# Minibinder substitutions against a bacterial CENP-V/GFA domain-containing protein

The target is a CENP-V/GFA domain-containing protein from bacteria.

Target sequence: MIAATCHCGAVRVEVPRKPRSLTNCNCSICRRYGTLWAYYKASEVRVSAAPGATSDYAWGDRRLRFVRCNICACITHWEHILPAASSRVGVNARNFEPESLGPVRIRLLDGASTWKYLG

Starting minibinder: GIEEVEPGYYEYELLFYVEEFDREITFFIYFAKNEDGEWEVIEVLYPGQIQISEEVEQEAVAEFKERVLN

Co-folded model of the target and the binder:
Amino acid sequence: MIAATCHCGAVRVEVPRKPRSLTNCNCSICRRYGTLWAYYKASEVRVSAAPGATSDYAWGDRRLRFVRCNICACITHWEHILPAASSRVGVNARNFEPESLGPVRIRLLDGASTWKYLG
Amino acid sequence: GIEEVEPGYYEYELLFYVEEFDREITFFIYFAKNEDGEWEVIEVLYPGQIQISEEVEQEAVAEFKERVLN
Repeated sequence: MIAATCHCGAVRVEVPRKPRSLTNCNCSICRRYGTLWAYYKASEVRVSAAPGATSDYAWGDRRLRFVRCNICACITHWEHILPAASSRVGVNARNFEPESLGPVRIRLLDGASTWKYLG
Repeated sequence: GIEEVEPGYYEYELLFYVEEFDREITFFIYFAKNEDGEWEVIEVLYPGQIQISEEVEQEAVAEFKERVLN
């Protein structure tokens, strides 16, 4: 397992392997957060935090909840509000220590309009 | 097109129409040969914010197999 933490350490997110690539999405909320997403199946992700340590935000058609630490405000991950067995979690890869990831390809996603990767 | 992203490990970019969303969506298909010399799909990446059924994912994999591995 590889771990990411918010800046203050109150929220820890563990994943089973290094991400193959990171997604830089241009949609309204993602560009404001400045996040780079690593996707995993929900069953592969372990989030550790005390009760009450996080808050969330849902926008638009309210498909996703974006989770943040209540102390340092870091975005930690997003989840589907109505998950299915195949649902994924977007982990904010900026919360990994750089040495735990090494070099990783970043792909641009046109999440704002076409839902196609641009490179 | 096919890219070798690590020795013996390949990536194919598939634009696949998903009826539920009425649009083409990018699927990156990762594949490699196993010890028996047969190609296996190892991992599939698509925009994480969408939810597609396992059936739709398998349809995309099937199209990849027809176009690339056939």

All the structures and binding outcomes described here are computed by a model, and none has been measured.

Candidate 1. The binder's Glu3 goes to Arg in strand 1, and its Tyr30 to Gln in strand 3. The pair scores level with the starting design, which remains the incumbent. A salt bridge to target Arg105 becomes a meeting of like charges, and Gln30 only grazes target Arg20, where the tyrosine rested. New contacts, including a bridge from binder Glu11 to that same Arg105, may compensate.

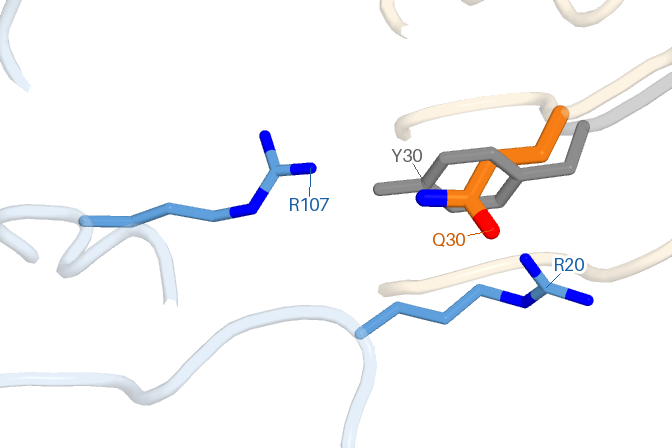
Tyr30 to Gln, with the old side chain gray, the new one orange, and target Arg20 and Arg107 blue. In every panel, a dashed line is a polar contact in that particular model; the discussion ignores those that don't recur across predictions.

Candidate 2. Phe28 to Val in strand 3 comes with Gln49 to Ile in the loop after strand 4. Predicted affinity hardly moves, and neither is kept. Valine largely gives up the ring's contact with target Arg107 and Tyr117. Isoleucine reaches target Arg63 and Trp115 as well as Leu64, which glutamine already touched, so loss and gain may cancel.

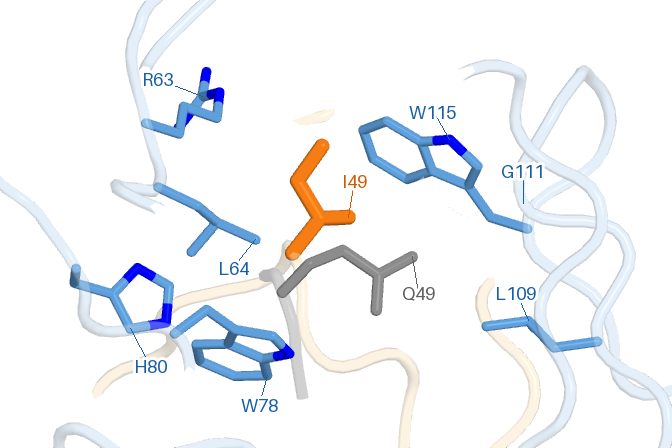
Gln49 to Ile among target Arg63, Leu64, Trp78 and Trp115.

Candidate 3. Gly48 to Ile, in the same binder loop, is computed to be unfavorable. Glycine's backbone hydrogen bond to target His80 gives way to side-chain contacts with target Trp37, Tyr39 and Trp78, while binder Pro47, Gln49 and Gln51 lose existing interactions. The added bulk probably displaces the loop.

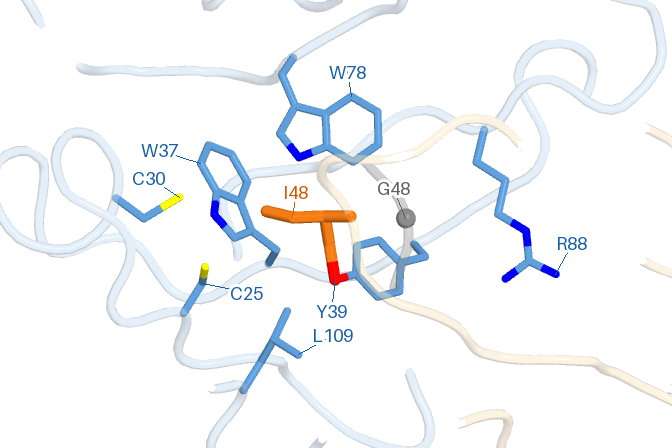
Gly48 to Ile beside target Trp37, Tyr39 and Trp78.

Candidate 4. Tyr9 to Glu in strand 2, together with Ile50 to Thr in the loop, scores above the incumbent, and both are carried forward. Where tyrosine lay against target Arg20 and hydrogen-bonded to it, glutamate forms a salt bridge, although binder Glu6 loses its own. Threonine keeps isoleucine's contact with target Trp115, and binder Glu43 gains a bridge to target Arg17. Better charge pairing is a plausible cause, but the substitutions cannot be credited separately.

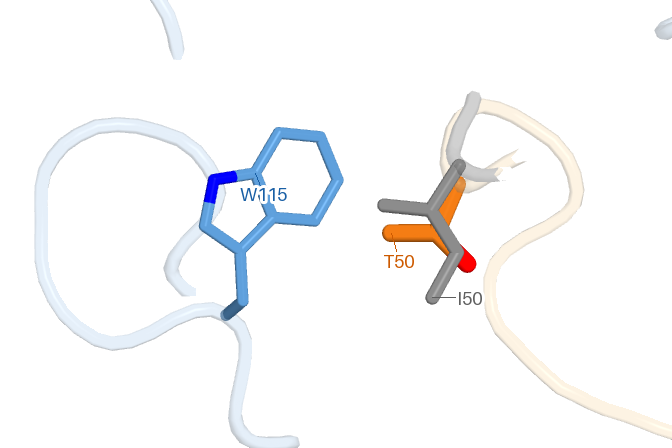
Ile50 to Thr next to target Trp115.

Candidate 5. Arg23 to Asn, in the binder's strand 3, is expected to enhance affinity and gives the new incumbent. Arginine hydrogen-bonded to the target backbone at Ser113 and Thr114 and leaned on Trp115. Asparagine keeps the Thr114 bond and adds one to target Lys116. A short, neutral amide may suit the neighborhood of that lysine better than another positive charge, even though binder Glu24 loses its salt bridge there.

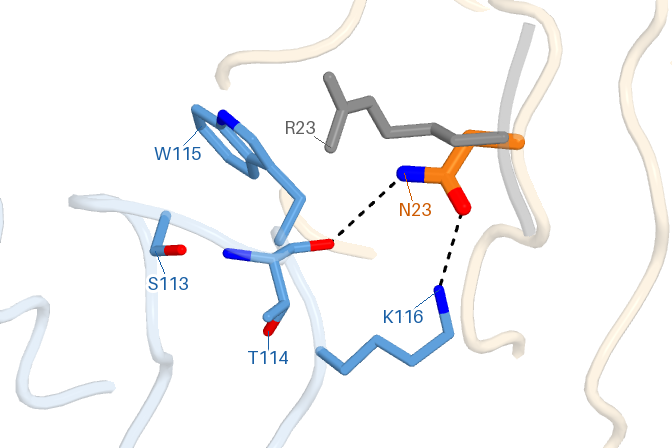
Arg23 to Asn along target Ser113, Thr114, Trp115 and Lys116.

Candidate 6. Combining Phe21 to Ile, in the loop before strand 3, with Leu45 to Phe in strand 4 is computed to be unfavorable. Phe21 only brushed target Arg63, and isoleucine finds no lasting partner. Position 45 leaves target Arg20 for Tyr39 and Tyr117, and binder Glu43 loses its bridge to target Arg17. The new aromatic contacts apparently do not repay what is lost.

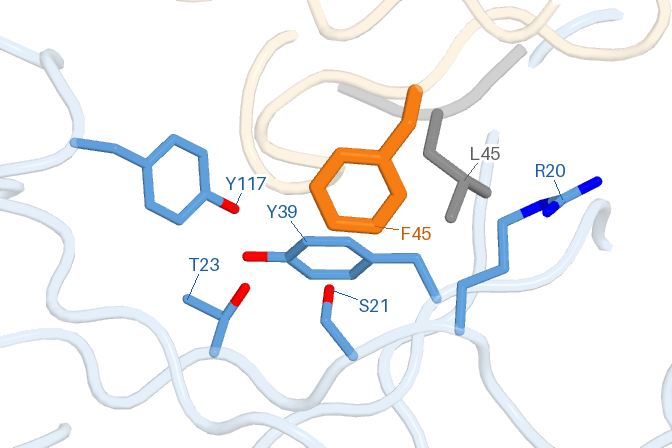
Leu45 to Phe with target Arg20, Tyr39 and Tyr117.

Candidate 7. Glu57 to Asp, in the binder's helix, scores below the incumbent. Either acid forms a salt bridge with target Arg88, and binder Gln51 even gains a hydrogen bond to target His80. The contacts do not explain the drop, though the longer glutamate may reach its partner more comfortably.

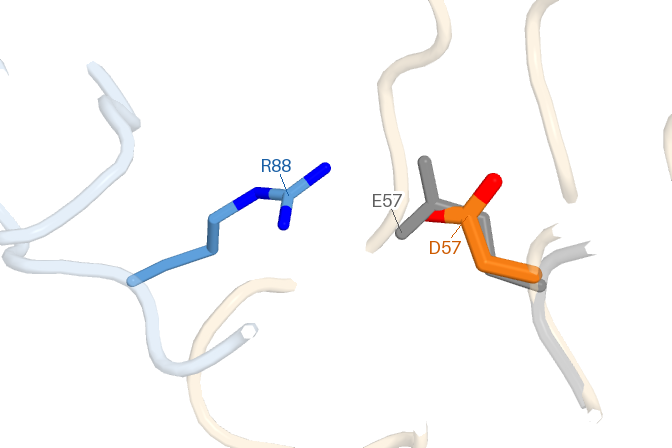
Glu57 to Asp opposite target Arg88.

Candidate 8. The binder loop substitutions Phe21 to Met and Tyr46 to Arg are together expected to reduce affinity. Methionine trades a faint contact with target Arg63 for packing against Trp115. Arg46 hydrogen-bonds to the backbone of target Ser86, but loses tyrosine's bond to target Arg88 and puts a positive charge beside it. Repulsion is a reasonable suspect, though the pairing leaves this open.

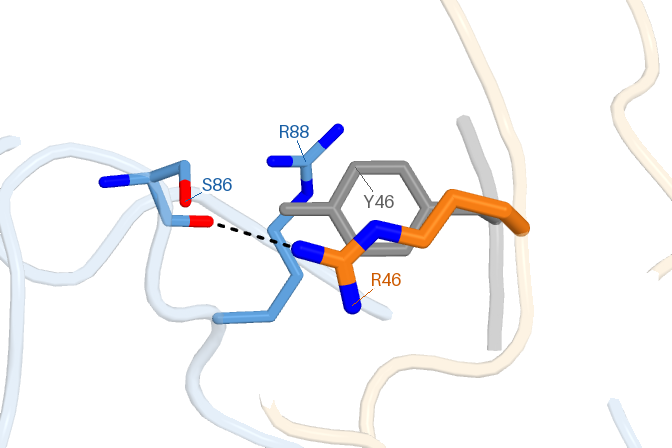
Tyr46 to Arg near target Ser86 and Arg88.

Candidate 9. Shortening Glu43 to Asp in strand 4 is computed to be neutral, so glutamate stays. Aspartate still lies against target Arg20 and pairs with its charge, but no longer bridges to target Arg17. That suggests the Arg17 bridge contributes little by itself.

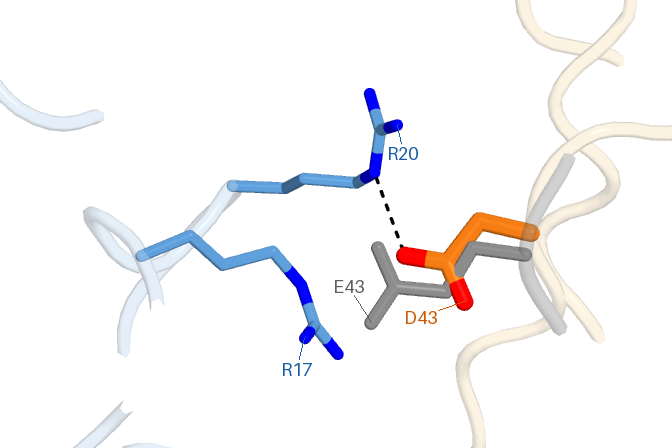
Glu43 to Asp with target Arg17 and Arg20.

Candidate 10. Gln49 to Ile returns, now alone, and scores far below the incumbent. By this stage the binder's glutamine nestles among target Tyr39, Leu64, Trp78 and Trp115 and hydrogen-bonds to Tyr39. Isoleucine keeps the other hydrophobic contacts but loses Tyr39 entirely. Gln49 lacked that bond in the starting design, which may be why its replacement was tolerated in candidate 2, albeit alongside another substitution.

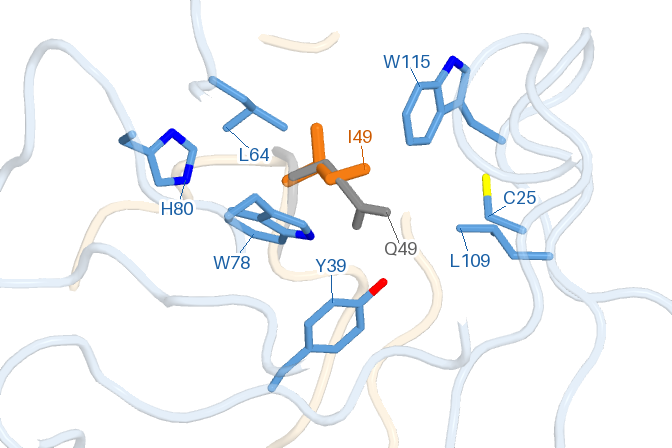
Gln49 to Ile among target Tyr39, Leu64, Trp78 and Trp115.

Candidate 11. With binder Phe21 changed to Gln, expected affinity is about the same, and the incumbent stands. Both side chains merely skim target Arg63. Such indifference to swapping a ring for an amide suggests a peripheral position.

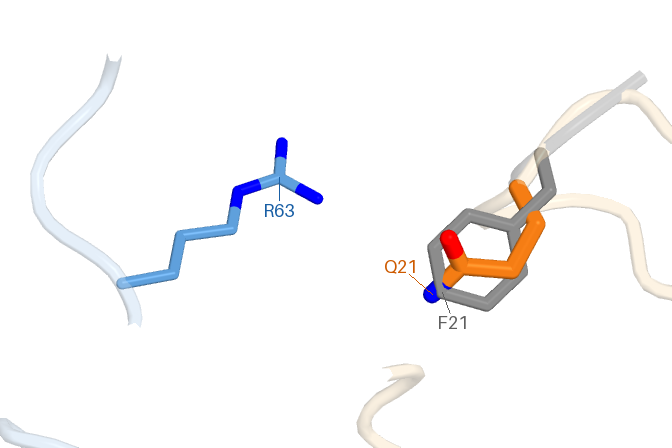
Phe21 to Gln near target Arg63.

Candidate 12. Gln51 to Asp, in the loop after strand 4, scores on a par with the incumbent and is not adopted. Aspartate retains the contact with target His80 and the hydrogen bond to target Ser87, but not the bond to the target's Leu82 backbone. Bonds from binder Asn23 to target Lys116 and binder Ile52 to target Ser86 also go, so not every modelled hydrogen bond seems essential.

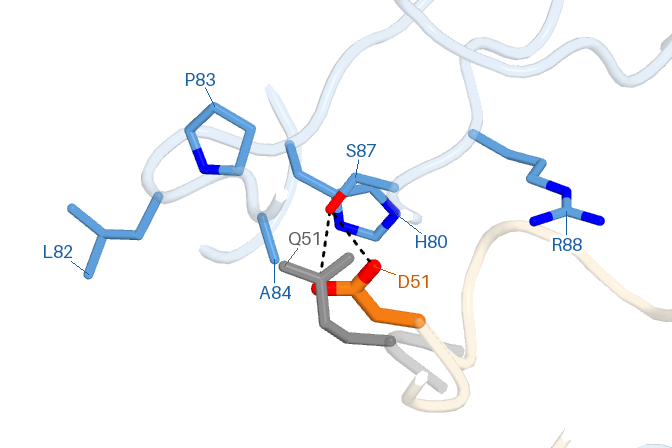
Gln51 to Asp beside target His80, Leu82 and Ser87.

Candidate 13. Changing the binder's Tyr46 to Asp is computed to be unfavorable. Aspartate stays in contact with target Arg88 and turns the hydrogen bond into a salt bridge, which looks attractive on paper. With candidates carrying either charge here falling short, the likely preference is for tyrosine's broad ring against the arginine.

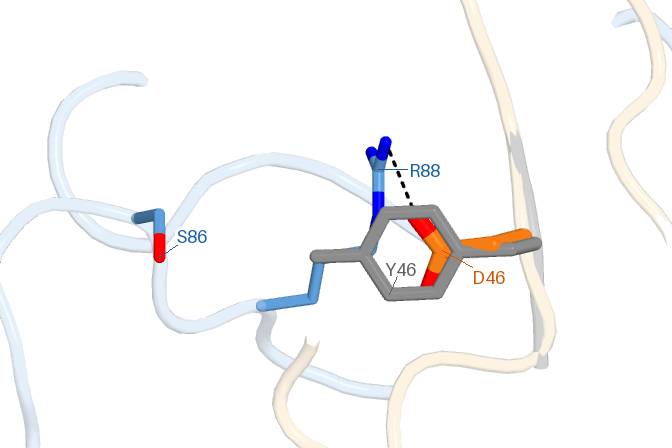
Tyr46 to Asp near target Ser86 and Arg88.

Candidate 14. Glu9 to Phe and Gln49 to Trp, made together in the binder, are expected to reduce affinity sharply. Phenylalanine touches target Arg20 but cannot replace the salt bridge. Tryptophan contacts target Leu64, Trp78 and Trp115 while losing Tyr39 and its hydrogen bond. This echoes candidate 10, although either substitution could contribute.

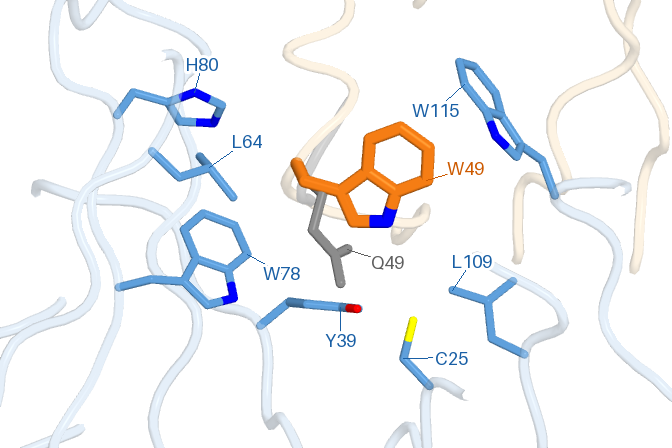
Gln49 to Trp among target Tyr39, Leu64, Trp78 and Trp115.

Candidate 15. Thr50 to Leu in the binder loop is computed to be favorable, and this design becomes the incumbent. Both residues sit against target Trp115, but the larger, nonpolar leucine probably covers the indole better. Unlike threonine and the original isoleucine, it is unbranched at the beta carbon, which may also ease the loop's fit. Elsewhere, binder Glu24 gains a backbone hydrogen bond to target Lys116, and binder Gln51 settles against target Ser87.

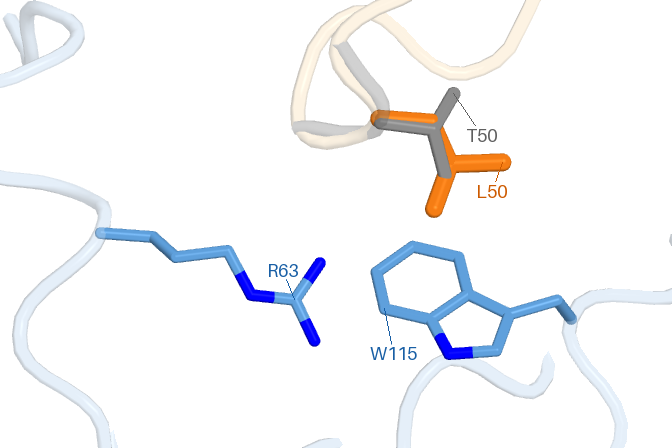
Thr50 to Leu with target Arg63 and Trp115.

Candidate 16. Asn23 to His in strand 3 scores below the incumbent. Histidine preserves the bond to the backbone of target Thr114, but rests against target Lys116 without hydrogen-bonding to it. Binder Glu24 also loses its backbone bond to that lysine, suggesting that the ring disturbs the strand's close fit.

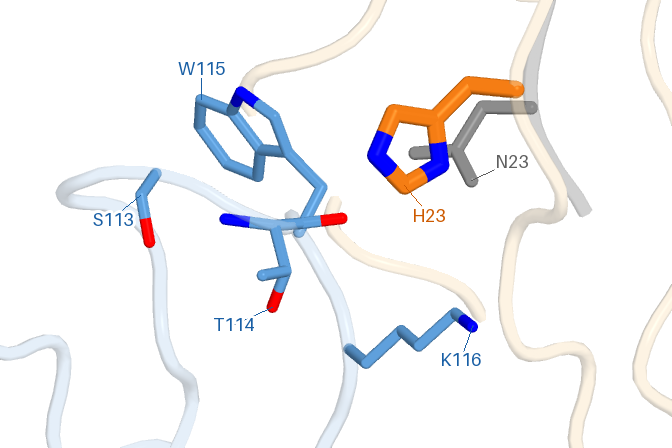
Asn23 to His along target Ser113, Thr114, Trp115 and Lys116.

Candidate 17. When Asn23 to His is joined by Val44 to Gln in strand 4, predicted affinity again falls below the incumbent's. Histidine now touches target Thr114 and Trp115 with none of asparagine's hydrogen bonds, and binder Glu24 swaps its backbone bond to target Lys116 for a salt bridge. Position 44 loses its backbone bond to target Arg88, and binder Glu11 its bridge to target Arg105. Since histidine alone was already unfavorable, the share due to Gln44 is uncertain.

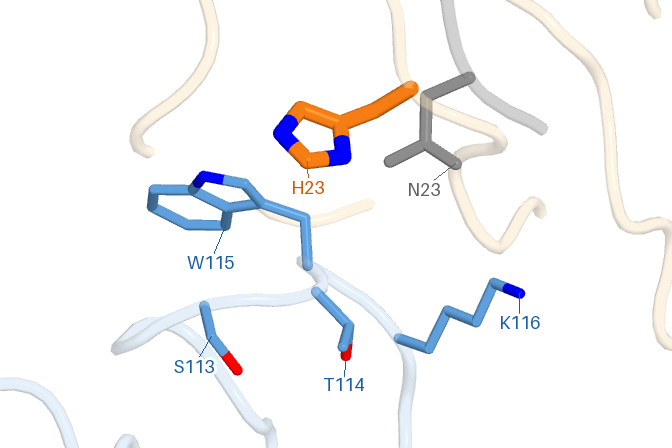
Asn23 to His beside target Thr114, Trp115 and Lys116.

The best design overall is candidate 15, which scores far above the start and has a confidently predicted interface. It carries Tyr9 to Glu, Arg23 to Asn and Ile50 to Leu, the last by way of threonine.

Final minibinder: GIEEVEPGEYEYELLFYVEEFDNEITFFIYFAKNEDGEWEVIEVLYPGQLQISEEVEQEAVAEFKERVLN

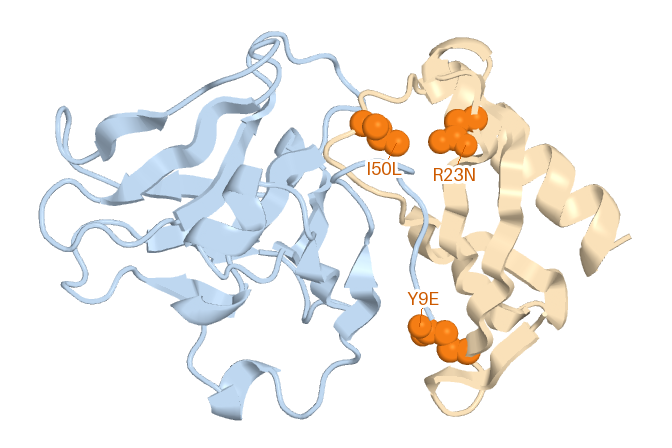
The final complex, with the target pale blue, the binder pale orange and the side chains that differ from the start as orange spheres.

The predictions favor a binder whose loop from 46 to 52 fits closely against the target. That means tyrosine at 46 against target Arg88, glycine at 48 by target His80, glutamine at 49 to bond with target Tyr39 in largely hydrophobic surroundings, and leucine at 50 on target Trp115. At binder position 23, a small neutral amide is preferred beside target Thr114 and Lys116. Around these, acids at binder positions 3, 9, 11, 43 and 57 meet the target's arginines, with glutamate preferred at 57 and either length tolerated at 43. Binder positions 21 and 51 show some latitude. The predictions argue against bulk at 48, hydrophobic replacements at 49, arginine or histidine at 23, and exchanging the ring at 46 for a charge, even one that makes a salt bridge.